# Side-chain swaps in a minibinder

The target was the dinitrogenase iron-molybdenum cofactor biosynthesis domain-containing protein from Arcticibacter.

Target sequence: MIIGIAIQENVLYSRIHRQFGRCPWFAIYDSSSDELTYVKNAEQDSVKDAGLNVASMLIAEGVTKVVAGRFGILTADYLREQRVQMIIPLKDEMTLEGLLENINPARVSKQKL

Starting binder sequence: GFFSSADYWKNPQLPPGGLFFDPKNNLLVLLPPTKEFERNLDKIKKFLEKHPEEFEKIAEEINKKAEEGADPEELQKELVEAIMKAQ

Backbone model:
């Protein structure tokens, strides 16, 4: 299962970014393989349609769930039509590492070994 | 319930009501936000910060209705109304 995560920095301690289409980076996480890839957001500074273009790009990568602090209405409608689940962390201190441990609890066990 | 904190990451399908709240991790899983929800998202976050136990009670009621298939737009309105009423 592939999850697209809007983040502020390309590191595990990064906070989840507040805006889906305007984040500097995405983490693309494959929960079945525990593979993590960082992708720079080419749409960060786009004049229009940043959220829609990002959503389309992530869907082409096989993403079925996205995480960000906020989604714009048009982008959210598109994601729903494409059956992509939207997840909003309600506390600003959520980190990428914390989210990944929630998704895959086995990560905590592996890190301690 | 079926949509506990662990289950929605493993389930490829959306929640039946299109809205689910994981109070353990403070995650909101949703179908598209309404304009009213979007306008009040910061207030919802602030309420959770100040009144986490009250928020959890509200979230449990919303989750129950979502599991029963309630309309996701109505659930978002109900969440906003409950937060505003409790202040």
């Amino acid at each position: 299962m592939i999850i697209g995560i809007a983040i502020q920095e390309n590191v595990l301690y990064s906070r989840i970014h507040r805006q889906f289409g305007r984040c500097p980076w995405f983490a693309i996480y494959d929960s079945s393989s525990d593979e993590l890839t960082y992708v720079k957001n080419a749409e960060q500074d786009s004049v229009k349609d940043a959220g829609l273009n990002v959503a389309s790009m992530l869907i082409a990568e096989g993403v079925t769930k996205v995480v960000a602090g906020r989604f714009g209405i048009l982008t959210a409608d598109y994601l729903r039509e494409q059956r992509v689940q939207m997840i909003i962390p309600l506390k600003d201190e959520m980190t990428l590492e914390g989210l990944l441990e929630n998704i895959n609890p086995a990560r905590v066990s592996k890190q301690k070994l | 319930g079926f949509f506990s904190s662990a289950d929605y990451w493993k389930n490829p399908q959306l929640p039946p009501g299109g809205l689910f709240f994981d109070p353990k991790n403070n995650l909101l899983v949703l179908l598209p936000p309404t304009k009213e929800f979007e306008r009040n998202l910061d207030k919802i976050k602030k309420f959770l910060e100040k009144h986490p136990e009250e928020f959890e009670k509200i979230a449990e009621e919303i989750n129950k209705k979502a599991e029963e298939g309630a309309d996701p737009e109505e659930l978002q309105k109900e969440l906003v109304e409950a937060i505003m009423k409790a202040q």

Nothing was measured experimentally; all structures and binding effects are computational predictions.

## Gln13Val

The loop swap Gln13Val was predicted to be harmless, with no clear gain. Gln13 had only grazed target Gln85, and valine made no lasting contact, suggesting that this position contributed little. The starting design remained the current lead.

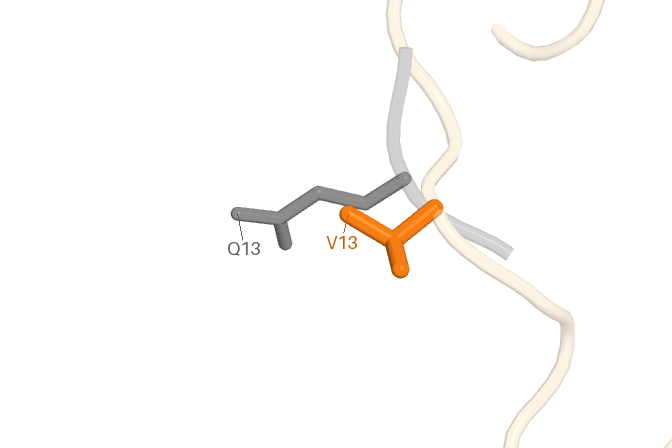
Gln13Val, with the old side chain gray and the new one orange; target residues, blue in close-ups, are too distant to appear here. Only one of the repeated predictions is pictured each time, with dashes for its possible hydrogen bonds; the discussion ignores those that don't recur across predictions.

## Lys45Glu

In the binder's second helix, Lys45Glu was predicted to be harmful and was dropped. Lys45 had rested against target Leu90 and formed a salt bridge with target Asp92. Glutamate kept the Leu90 contact but paired with target Arg18 and Arg70 instead. These new bridges apparently did not repay the losses, which included binder Trp9's hydrogen bond to target Asn102.

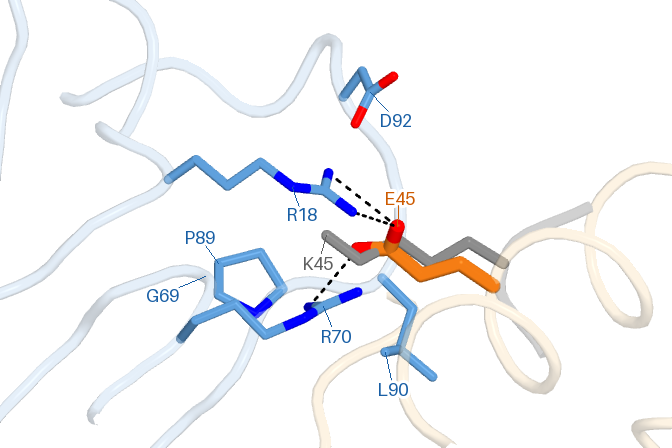
Lys45Glu with target Arg18, Arg70, Leu90 and Asp92.

## Lys45Met

The prediction for Lys45Met was harmful, so lysine stayed. Methionine still lay against target Leu90 but had no charge to offer target Asp92. Together with the glutamate variant, this suggested that nonpolar contact was not enough here without lysine's amino group.

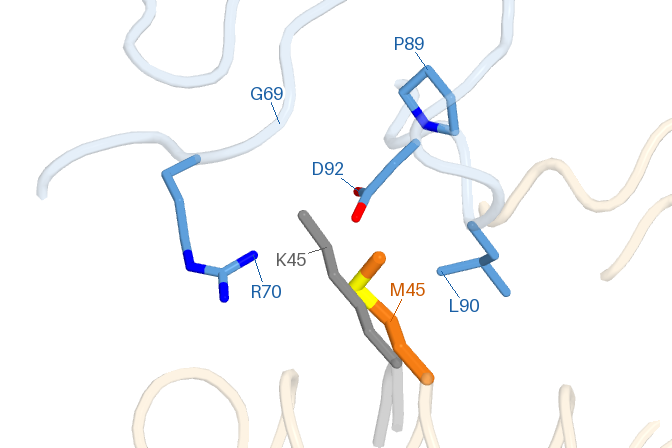
Lys45Met near target Leu90 and Asp92.

## Pro32Gln

Pro32Gln, in the loop after the binder's second strand, was predicted to be helpful, and this variant became the current lead. Proline had touched target Ala76, Arg80 and Met86. Glutamine stayed against Arg80 and hydrogen-bonded to target Asp77. Its amide can donate a hydrogen bond where proline cannot, which may explain the gain.

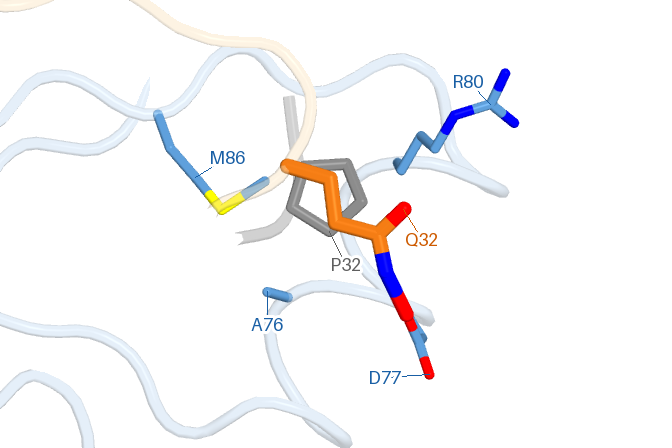
Pro32Gln with target Ala76, Asp77, Arg80 and Met86.

## Trp9Asp

Trp9Asp, in the binder's first helix, was predicted to be harmful and was not kept. Tryptophan had covered target Ile3, Lys65, Ile87, Leu99, Asn102 and Ile103, a largely hydrophobic patch. Aspartate made only a salt bridge with Lys65. Binder Phe3 took over part of the patch, but apparently could not replace the indole ring.

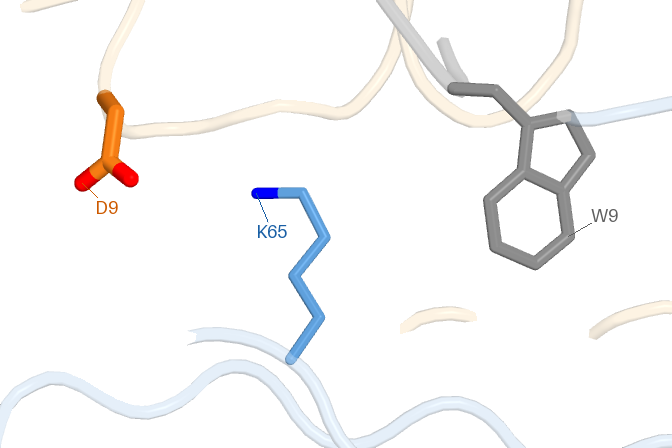
Trp9Asp with target Lys65, the old binder overlaid on the new pose.

## Lys45Ile

Predicted to be harmful, Lys45Ile left the current lead unchanged. The shorter, branched side chain lost the bridge to target Asp92 and scarcely reached target Leu90. Lysine's combination of reach and positive charge seemed to suit this site better than any of its replacements.

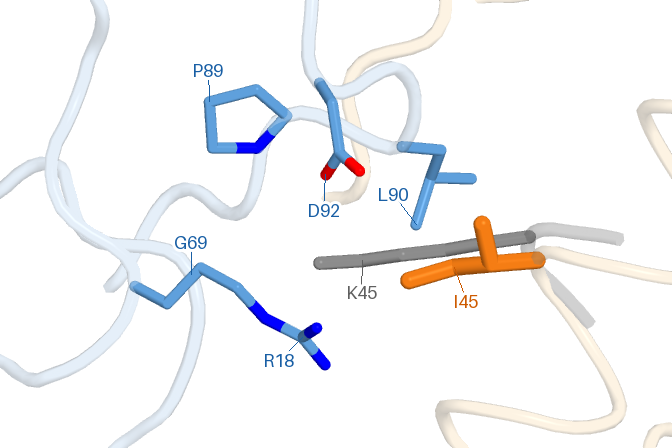
Lys45Ile with target Gly69, Leu90 and Asp92.

## Leu41Phe

The second-helix swap Leu41Phe was predicted to be harmful and was discarded. Both side chains leaned on target Arg70, so that contact did not explain the result. Binder Glu49 did come close to target Asp92, possibly adding repulsion between negative charges.

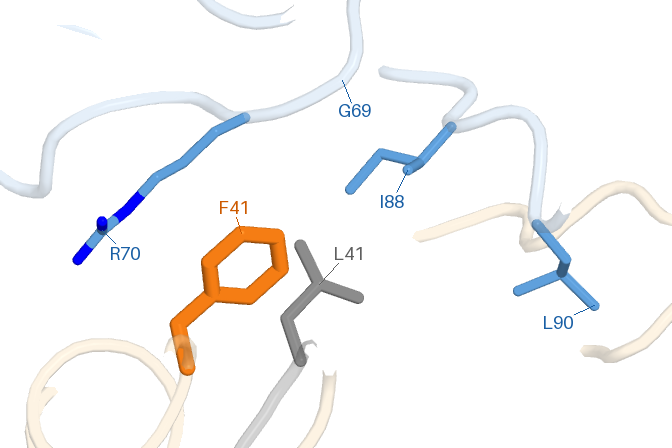
Leu41Phe among target Gly69, Arg70, Ile88 and Leu90.

## Tyr8Ala

Trimming a first-helix side chain with Tyr8Ala was predicted to be harmful, and tyrosine was retained. A backbone hydrogen bond with target Lys65 gave way to a glancing contact, and binder Gln32 no longer rested against target Asp77. The ring may have helped position this helix.

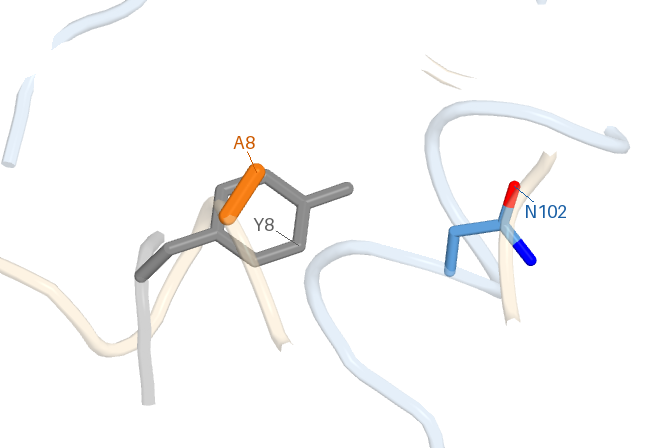
Tyr8Ala with target Asn102.

## Leu28Met

On the binder's second strand, Leu28Met was predicted to be harmful and was set aside. Methionine preserved both the backbone pairing with target Ile88 and the contact with target Leu90, leaving no local explanation. Farther away, binder Trp9 lost its contact with target Asn102, and binder Pro12 its backbone hydrogen bond with target Gln85.

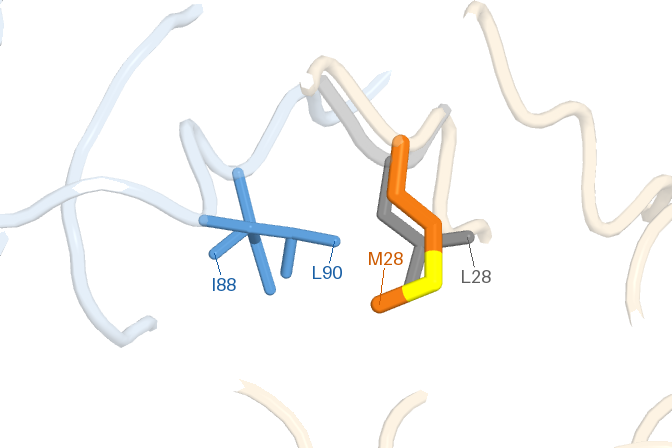
Leu28Met beside target Ile88 and Leu90.

## Asp42Gln

Asp42Gln was predicted to be harmful, so the current lead stood. From the binder's second helix, aspartate had formed a salt bridge with target Arg70, whereas neutral glutamine merely brushed target Asp92. Losing the charge pair was the likeliest cause, although distant contacts also disappeared.

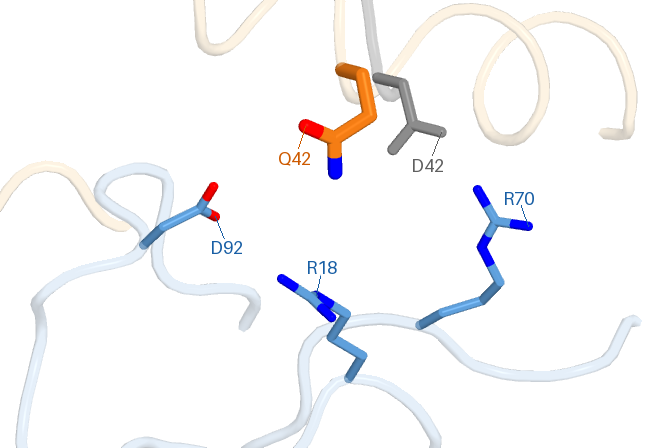
Asp42Gln with target Arg18, Arg70 and Asp92.

## Leu28Tyr

The Leu28Tyr variant was predicted to be harmful and went no further. Its backbone paired with target Leu90 instead of Ile88, and tyrosine lay against target Leu90 and Lys91. Binder Phe21 lost its hold on Leu90. The bulky ring seemed to shift the strand pairing, though methionine had fared poorly without such a shift.

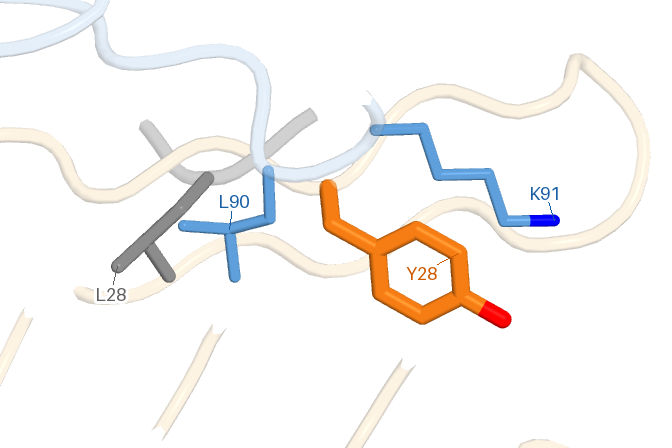
Leu28Tyr with target Leu90 and Lys91, the old binder overlaid on the new pose.

## Leu48Glu

Adding a charge to the binder's second helix with Leu48Glu was predicted to be harmful, and leucine stayed. It had nestled against target Leu90 and Lys91, while glutamate offered only a salt bridge to Lys91. That pair was probably worth less than the nonpolar contact it replaced.

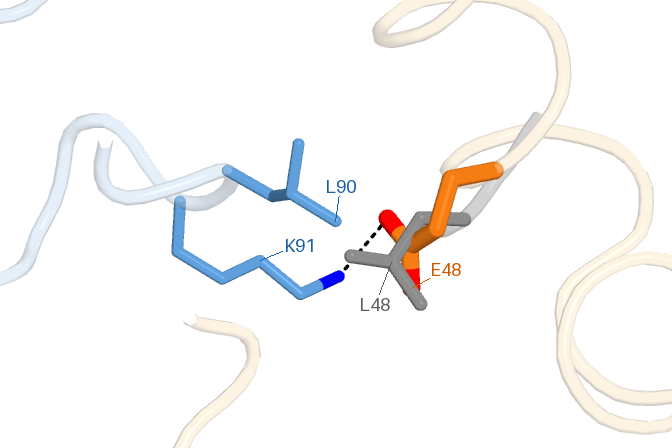
Leu48Glu beside target Leu90 and Lys91.

## Trp9Gln

For Trp9Gln the prediction was harmful, and the swap was dropped. Glutamine found no stable partner on the hydrophobic patch that tryptophan had covered. As with aspartate, a smaller polar side chain seemed ill suited to that surface, even without a charge.

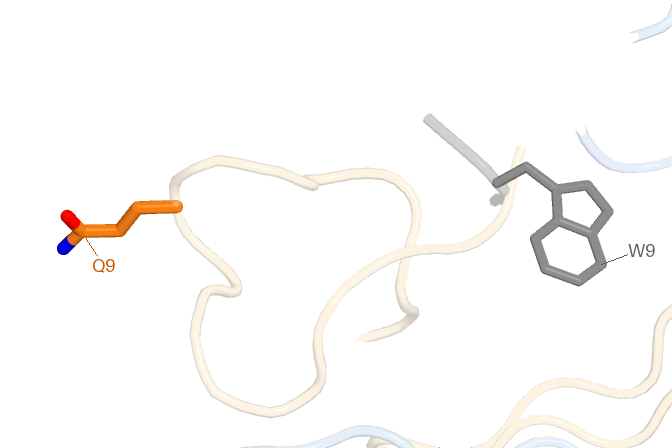
Trp9Gln, the old binder overlaid on the new pose, with no target residue near enough to draw.

## Trp9Ile

Trp9Ile was predicted to be harmful, so tryptophan remained. Isoleucine kept contact with target Lys65, Ile87 and Ile103 and added Met1, but missed target Ile3, Leu99 and Asn102. Taken together, the swaps here suggested that the patch needed breadth as well as hydrophobicity.

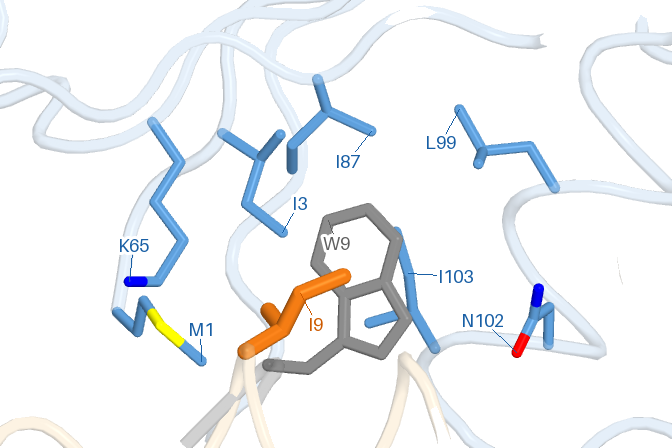
Trp9Ile with target Met1, Ile3, Lys65, Ile87, Leu99, Asn102 and Ile103.

## Leu31Ala

The loop swap Leu31Ala was predicted to be helpful and joined Pro32Gln in the current lead. Leucine had only skimmed target Arg80 and Met86, and alanine's contacts were similarly faint. Elsewhere, binder Leu14, Leu28 and Glu38 gained contacts with target Arg83, Ile88 and Ile73, respectively, while some others were lost. The smaller side chain may have acted indirectly, letting the binder settle differently.

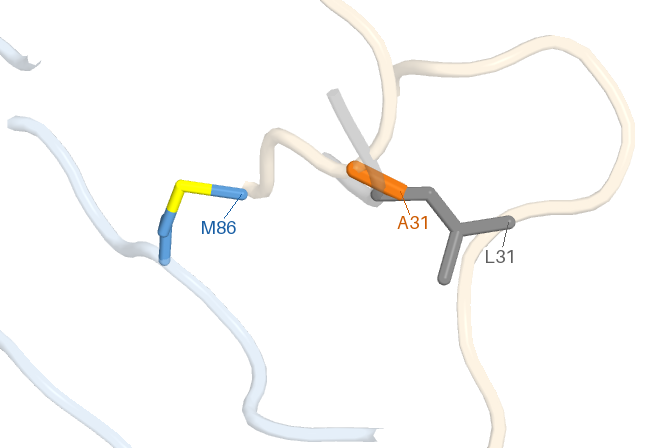
Leu31Ala near target Met86.

## Glu38Lys

Reversing a second-helix charge with Glu38Lys was predicted to be very harmful, and the swap was rejected. Lysine kept glutamate's contact with target Ile73 but lost the backbone hydrogen bond with target Arg70. Binder Leu41 also parted from that arginine. Repulsion between lysine and Arg70 plausibly disturbed this part of the interface.

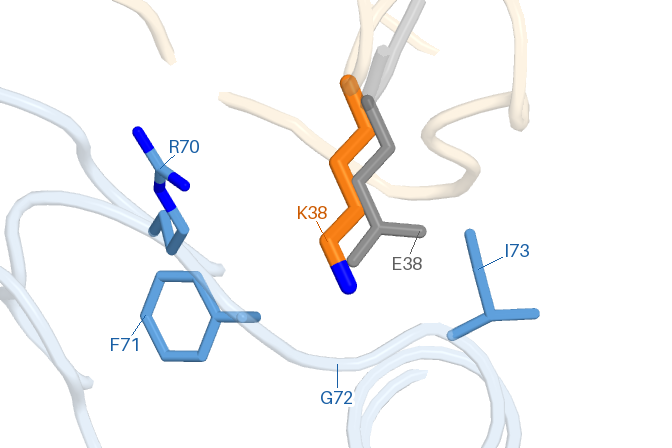
Glu38Lys with target Arg70, Phe71, Gly72 and Ile73.

## Pro33Leu

Pro33Leu was predicted to be helpful and was carried into the current lead. The loop proline had touched target Ile73 and Ala76; leucine kept both and reached target Phe71. Binder Lys35 also met target Ile73, and binder Leu41 met target Ile88. Fuller hydrophobic coverage probably outweighed losses around binder Trp9.

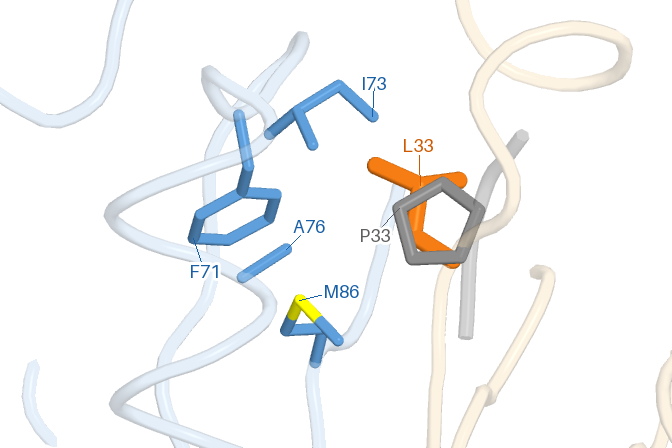
Pro33Leu with target Phe71, Ile73, Ala76 and Met86.

## Phe55Val

In the binder's third helix, Phe55Val was predicted to be harmless but no improvement, so it was not adopted. Phenylalanine had touched target Leu90, while valine made no persistent contact. The ring may have been dispensable because other binder residues also covered Leu90.

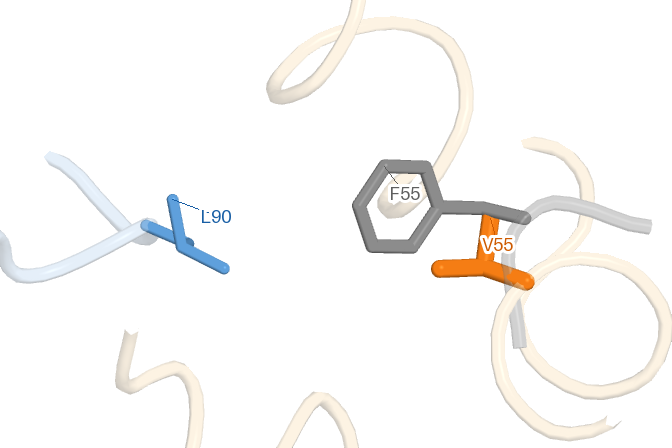
Phe55Val with target Leu90.

## Leu31Ala/Pro32Gln/Pro33Leu

The best design overall carried Leu31Ala/Pro32Gln/Pro33Leu, all in one loop. It was predicted to be far better than the starting binder, and its interface was modelled with confidence.

Final sequence: GFFSSADYWKNPQLPPGGLFFDPKNNLLVLAQLTKEFERNLDKIKKFLEKHPEEFEKIAEEINKKAEEGADPEELQKELVEAIMKAQ

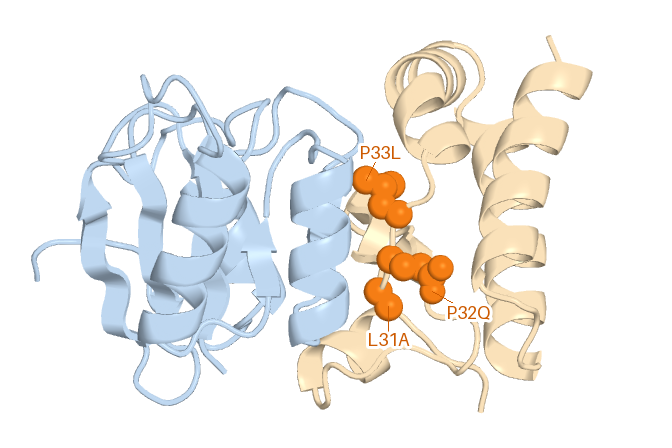
The final complex, with the target pale blue, the binder pale orange and the Leu31Ala/Pro32Gln/Pro33Leu side chains as orange spheres.

## What the predictions favored

The favored binder paired its backbone at Asn26, Leu28 and Leu30 with target Leu90, Ile88 and Met86, respectively. Hydrophobic side chains flanked this strand: a broad tryptophan at binder position 9 over target Ile3, Ile87 and Ile103, and leucines at binder positions 28 and 48 against target Leu90.

Around target Arg70, the predictions favored acidic residues at binder positions 38 and 42, with leucine at 41. Lysine was preferred at 45, although in the final model it hydrogen-bonded to the backbone of target Gly69 rather than bridging to Asp92. The binder's loop did best with a small residue at 31, glutamine at 32 beside target Arg80, and leucine at 33 against target Phe71, Ile73 and Ala76. Binder positions 13 and 55 tolerated valine.

The predictions argued most strongly against a positive charge at binder position 38. They also disfavored shrinking binder Tyr8 or Trp9, neutralizing Asp42, enlarging Leu28 or Leu41, and trading hydrophobic contact for a new salt bridge.